# A nanobody against an Archaeoglobales TetR family regulator

The starting design is a nanobody that lies along a largely helical, aromatic surface of a TetR family transcriptional regulator from Archaeoglobales. All structures and binding effects here are computed, not measured, and may be mistaken.

Target, possibly one domain of the protein: MDSLFKKKLDRLVEIIEEDDLPFKSKDFKLGLLYGYYWAFIELFFSRKPNEEEKRDFVKYIENLKFKA

Starting nanobody: QVQLVESGGGLVQAGGSLRLSCAASGRTSDIKSMGWFRQAQGKEREFVATITLKFGIEYYTNSVKGRFTISRDDATNTVYLQMNSLKPEDTAIYYCAALVIRPFGSPPRGGYPYYWGQGTQVTVSS

This is the structural model for those sequences.
Amino acid sequence: MDSLFKKKLDRLVEIIEEDDLPFKSKDFKLGLLYGYYWAFIELFFSRKPNEEEKRDFVKYIENLKFKA
Amino acid sequence: QVQLVESGGGLVQAGGSLRLSCAASGRTSDIKSMGWFRQAQGKEREFVATITLKFGIEYYTNSVKGRFTISRDDATNTVYLQMNSLKPEDTAIYYCAALVIRPFGSPPRGGYPYYWGQGTQVTVSS
Repeated sequence: MDSLFKKKLDRLVEIIEEDDLPFKSKDFKLGLLYGYYWAFIELFFSRKPNEEEKRDFVKYIENLKFKA
Repeated sequence: QVQLVESGGGLVQAGGSLRLSCAASGRTSDIKSMGWFRQAQGKEREFVATITLKFGIEYYTNSVKGRFTISRDDATNTVYLQMNSLKPEDTAIYYCAALVIRPFGSPPRGGYPYYWGQGTQVTVSS
């Protein structure tokens, strides 16, 4: 994953975790992140994701931890 | 600044199909993706599907892959959710969501970059 892109994504995750969201569940927070990730791919790279970027997303989500 | 109106919900038997629509109005030029969440009674809202508005990148939650298809009308800022092979477990209020990202805007807080519709009820009888 591109290092600048990852830094921005990590910052968005921090904001989602720190925010006073109407729902606290992991599934809701992940849902917000799914929309952001693909929109950011589109904005940052101005193209469809390649297979490496799709795998990077899966790895990022698998390693992601939200406080319960 | 953005209003979302869902339609197409209703009562359907298991195995049946429904097509939901969500029309966006207002300041729609900054919408970067649209999608669907759902909320079953007694549960928190959960993600269903999303589509980006420039290249049409789709993403689905695992439980609906192969059964639900998100699509869009490029001209009208309208998205659709085609729901096939419906199960009683799909019963929920379905909410349209729109993600607004400004080129130099701050990251979202409190879900504010997400605009939500009022929801449409989908009930799947066994």

Numbering runs sequentially along each chain, without an antibody scheme. The nanobody's framework covers target F23, F28 and G31. Its CDR2 loop meets target Y34, W38 and E42, while CDR3 lies over target L32, Y36 and L43. Replacements are always in the binder, and each design is built from and compared with the best design so far.

## CDR2 and the surface around target W38

What does F55L+Y59S do? Computed binding drops sharply, and the model cannot place the binder reliably. Binder F55 had rested against target E42, S46, R47 and K48, and binder Y59 against target Y34, W38 and F57. Losing aromatic surface may be costly, but the two effects cannot be separated.

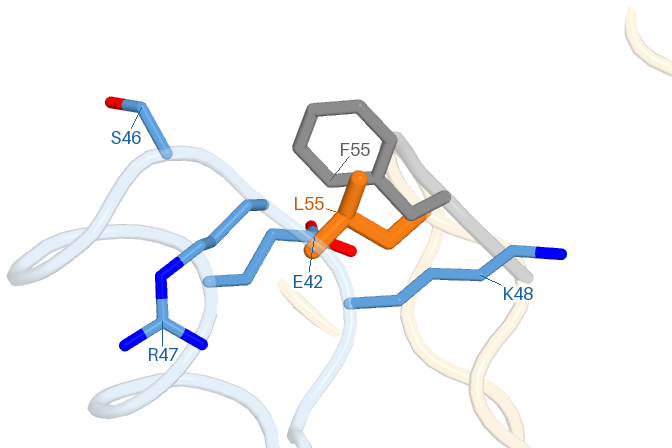
F55L is laid onto the earlier pose, with the old side chain gray, the new one orange and target E42, S46, R47 and K48 blue. In every panel, a dashed line is a polar contact in that particular model; the text follows the consensus of the predictions, so the two can differ.

How does I57T+Y59W fare? It is predicted to bind more tightly and becomes the best design so far. Binder T57 keeps isoleucine's contacts with target W38 and P49, and adds a hydrogen bond to target E42, though binder K54 loses its backbone bond there. Binder W59 lays a broader ring against target Y34 and W38. Either replacement could be responsible.

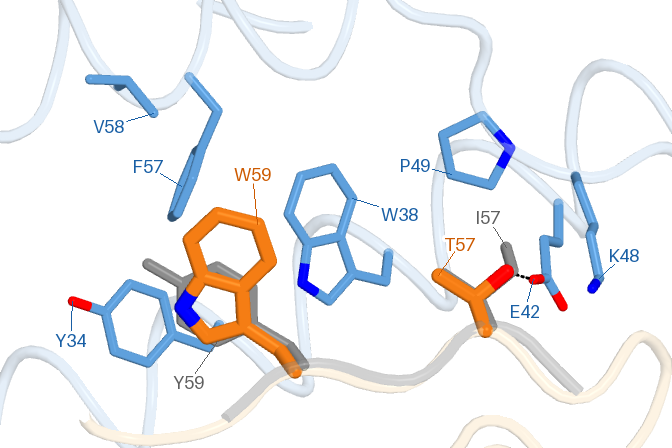
I57T+Y59W is shown with target Y34, W38, E42 and P49.

What happens with W59Y+P107Y? The design comes out behind in the prediction. Binder Y59 still meets target Y34 and W38, and binder Y107 keeps proline's contact with target I15. The tyrosines even add hydrogen bonds, to target Y34 and Y36 respectively, so the contacts do not explain the loss.

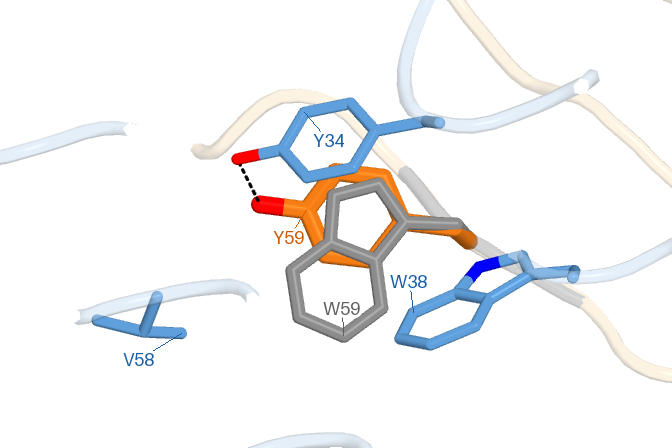
W59Y is shown with target Y34, W38 and V58.

What about T52R+F55Q+Y112I? This is a much poorer predicted binder, with no dependable placement. Binder T52 had touched target W38 and hydrogen-bonded to target E42, where arginine may be too bulky. The other replacements remove binder F55's ring from target E42 and its neighbors, and binder Y112's from target L21 and L32. Any of the three could contribute.

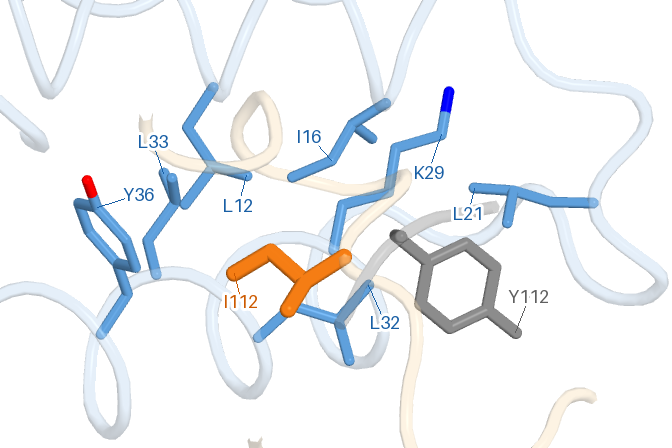
Y112I is laid onto the earlier pose near target L21, L32 and Y36.

How does W59L compare? Computed binding goes down. Leucine still reaches target Y34 and W38, but contacts lapse elsewhere, including binder F47 with target Y34 and binder T57 with target P49. Hydrophobicity alone seems insufficient here, and tryptophan's broad face probably seats the loop better.

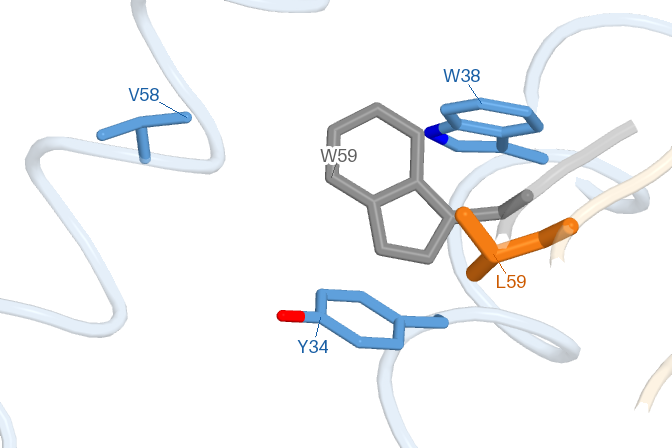
W59L is shown with target Y34, W38 and V58.

What is the effect of T57S? The design is predicted to bind more weakly. Serine retains the hydrogen bond to target E42 but loses contact with target W38 and P49. This suggests that threonine's methyl group provides useful packing alongside its hydroxyl.

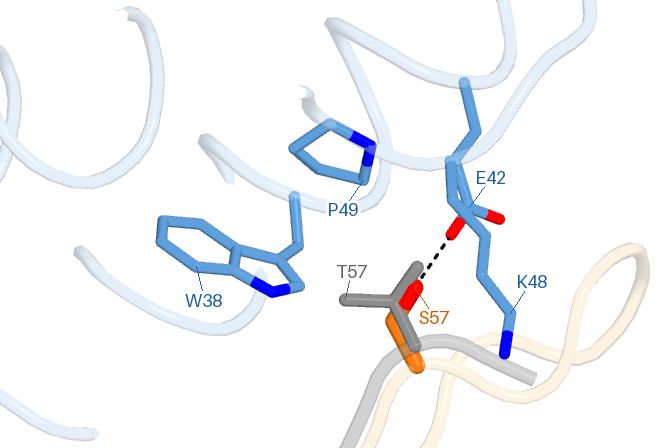
T57S is shown with target W38, E42 and P49.

Where does T52I+T57I land? It falls far behind in the prediction, and its position on the target is uncertain. Both binder threonines had hydrogen-bonded to target E42, which isoleucine's side chain cannot do. The starting design could be placed with I57, so crowding at 52 or the combined loss of hydroxyls may be the cause.

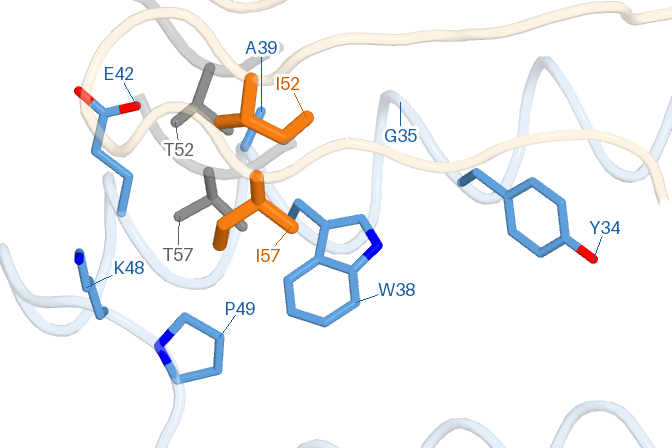
T52I+T57I is laid onto the earlier pose near target W38, E42 and P49.

## CDR1, CDR3 and the surface around target Y36

What does S33M+P107I change? Computed binding goes down steeply. In CDR1, binder M33 merely touches target G35, whose backbone had hydrogen-bonded to the serine. Binder I107 adds target L12 and Y36 to proline's contact with I15, but binder W59 parts from target W38. Extra bulk or an altered loop shape may be shifting the binder.

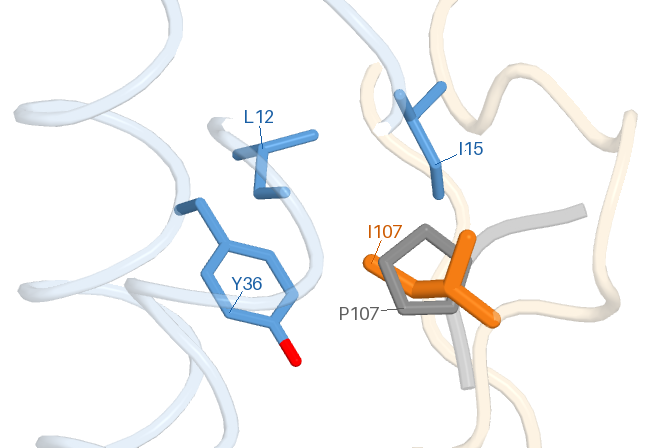
P107I is shown with target L12, I15 and Y36.

How does I101M perform? It is a better predicted binder and is carried forward. Isoleucine touched target Y36 and L43, whereas methionine meets target Y36, A39 and F40. Its longer, flexible chain probably fits this hydrophobic patch better. Across the interface, binder W59 also gains contact with target K54 and F57.

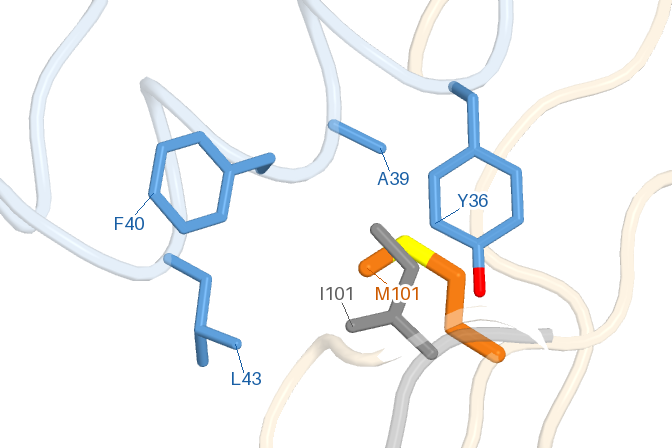
I101M is shown with target Y36, A39, F40 and L43.

What follows from Y114N? Computed binding is about unchanged, so the replacement is not kept. Binder Y114 lay against target L32 and hydrogen-bonded to its backbone, while asparagine only grazes target D19 and Y36. New backbone bonds, from binder T57 to target E42 and binder Y112 to target Y36, may compensate.

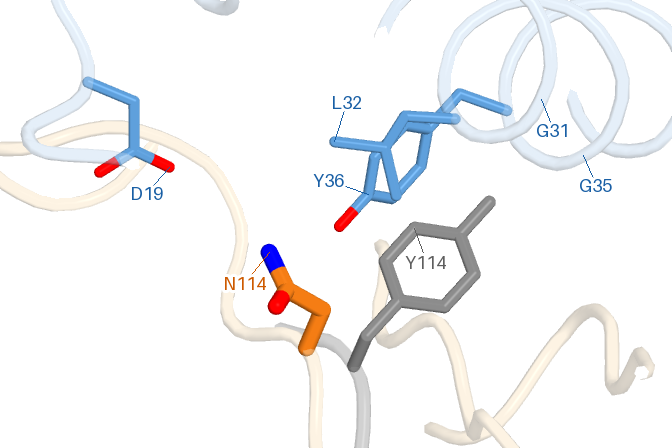
Y114N is shown with target D19, L32 and Y36.

## CDR2 and CDR3 on either side of target G35

What does T50V do? The prediction stays roughly level, and threonine remains. Valine, similar in shape but nonpolar, keeps the contact with target Y34 and adds G35. The hydroxyl at this CDR2 position appears dispensable.

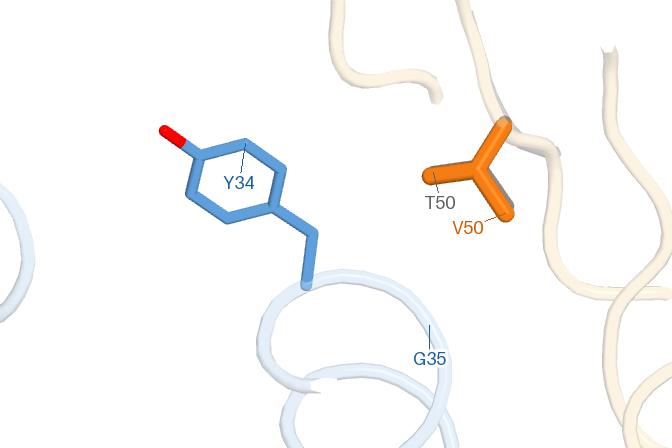
T50V is shown with target Y34 and G35.

How does W59Y+P103G+Y114K turn out? It is predicted to bind more weakly. Binder K114 forms a salt bridge with target D19, and binder G103 brushes target L43, where proline had no steady contact. Binder Y59, however, holds only target Y34, giving up tryptophan's reach to target W38, K54, F57 and V58. That loss may outweigh the charge pairing, though a glycine could also loosen CDR3.

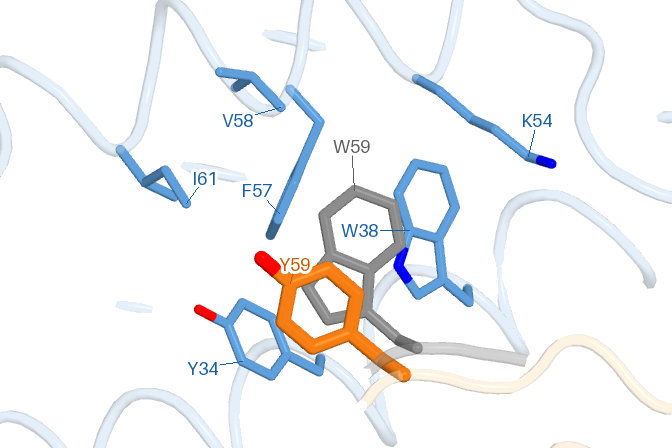
W59Y is shown with target Y34, W38, K54, F57 and V58.

What comes of G56N+Y114F? The design is a far poorer predicted binder. Binder F114 stays against target L32 but loses the hydrogen bond to its backbone. Binder N56, like the glycine, hardly meets the target, yet binder W59 loses target K54 and F57. Since Y114N lost the same bond harmlessly, a CDR2 turn that needs glycine is a plausible but unproven explanation.

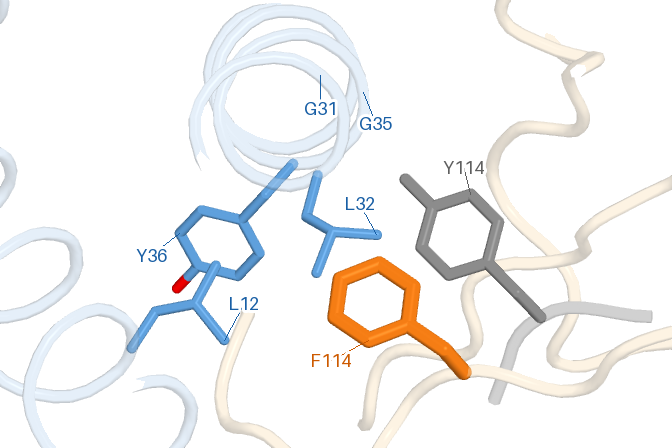
Y114F is shown with target L32, G35 and Y36.

What happens with T52A+L99F? Computed binding goes up, making this the best design so far. Binder F99 extends leucine's contact with target Y36 to L32 and G35, where the lack of a side chain leaves room for a ring. Binder A52 gives up its hydrogen bond to target E42, but the backbone of binder K54 and G56 now bonds to that glutamate. The smaller residue may let CDR2 settle closer, though neither replacement is tested alone.

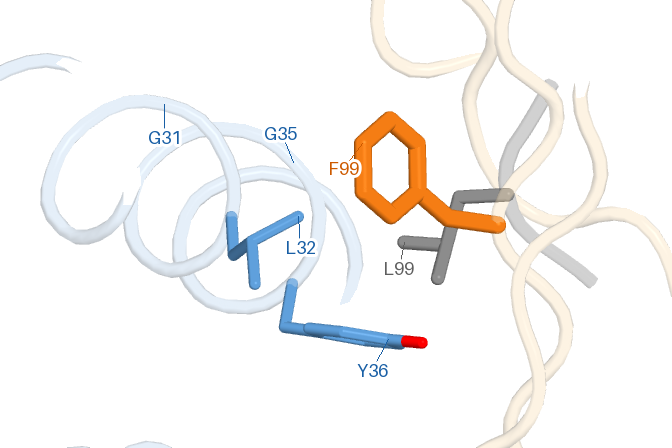
L99F is shown with target G31, L32, G35 and Y36.

How does W59Y+F99L compare? It comes out behind in the prediction. Binder Y59 loses target K54, F57 and V58, and binder L99 loses target L32. Both cover less hydrophobic surface, which fits the decline without showing which matters more.

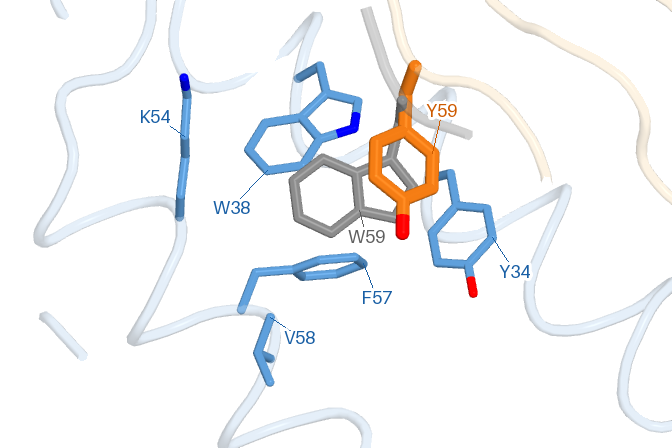
W59Y is shown with target Y34, W38, K54, F57 and V58.

## The rim near target D19 and L43

What does G110R bring? Computed binding hardly moves, and the glycine stays. Both residues only skim target D19, so an opposite charge nearby seems to offer little without a steady contact.

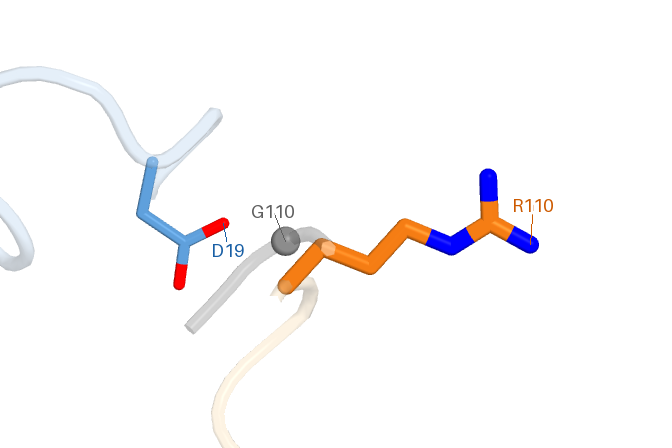
G110R is shown with target D19.

What about F104Y+P113I+Y114R? This design is predicted to bind more tightly and is carried forward. Binder R114 keeps tyrosine's contact with target L32, forms a salt bridge with target D19, and both touches and hydrogen-bonds to target Y36. Binder I113 retains proline's backbone bond to target Y36, while position 104 has no lasting contact before or after. Arginine's long stem and charged tip suit this mixed surface, but its share of the gain is not isolated.

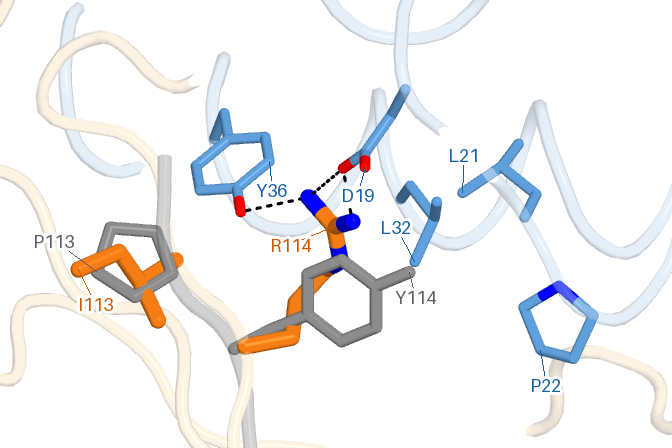
P113I+Y114R is shown with target D19, L32 and Y36.

How does K32E fare? It is about level in the prediction and is not kept. Binder K32 rested on target L43, while glutamate just brushes target A39. Neither has a charged partner on the target, which may explain why reversing the charge matters little.

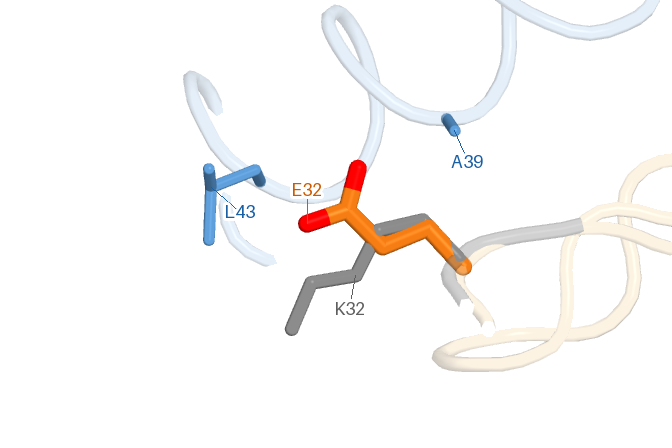
K32E is shown with target A39 and L43.

## The whole interface

The best design overall carries T52A+I57T+Y59W+L99F+I101M+F104Y+P113I+Y114R. It is predicted to bind much more tightly than the starting design, and its interface is modelled with confidence.

Its sequence: QVQLVESGGGLVQAGGSLRLSCAASGRTSDIKSMGWFRQAQGKEREFVATIALKFGTEWYTNSVKGRFTISRDDATNTVYLQMNSLKPEDTAIYYCAAFVMRPYGSPPRGGYIRYWGQGTQVTVSS

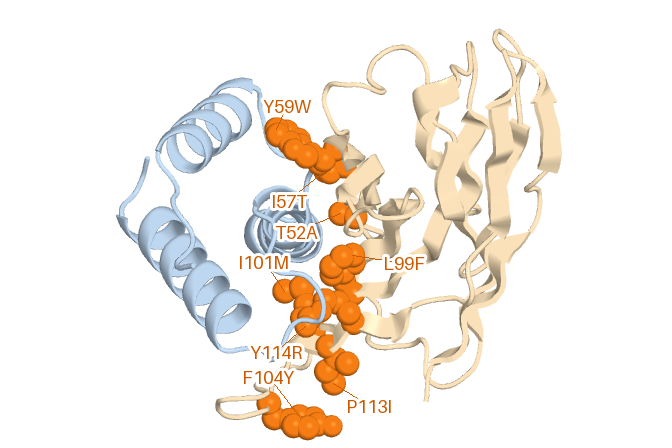
The final complex shows the target in pale blue, the binder in pale orange and the side chains that differ from the start as orange spheres.

The predictions favor broad hydrophobic coverage of the target helix that bears Y34, Y36 and W38. In the binder, that means tryptophan at 59 across target Y34, W38 and F57, and flexible methionine at 101 against target Y36 and F40. Threonine at 57 supplies both packing and a hydrogen bond to target E42. Framework residues F37, R45 and W116 cover target F28, though they were never varied.

With support only from combined replacements, the predictions also favor binder alanine at 52, phenylalanine at 99 over target G35, and arginine at 114 reaching target D19. They argue against smaller side chains at binder 59 and serine at 57. Less certainly, they disfavor bulk at binder 33 and 52, and replacing binder F55, G56, P107 or Y112. Charge changes at binder 32 and 110, where no salt bridge forms, bring no predicted benefit.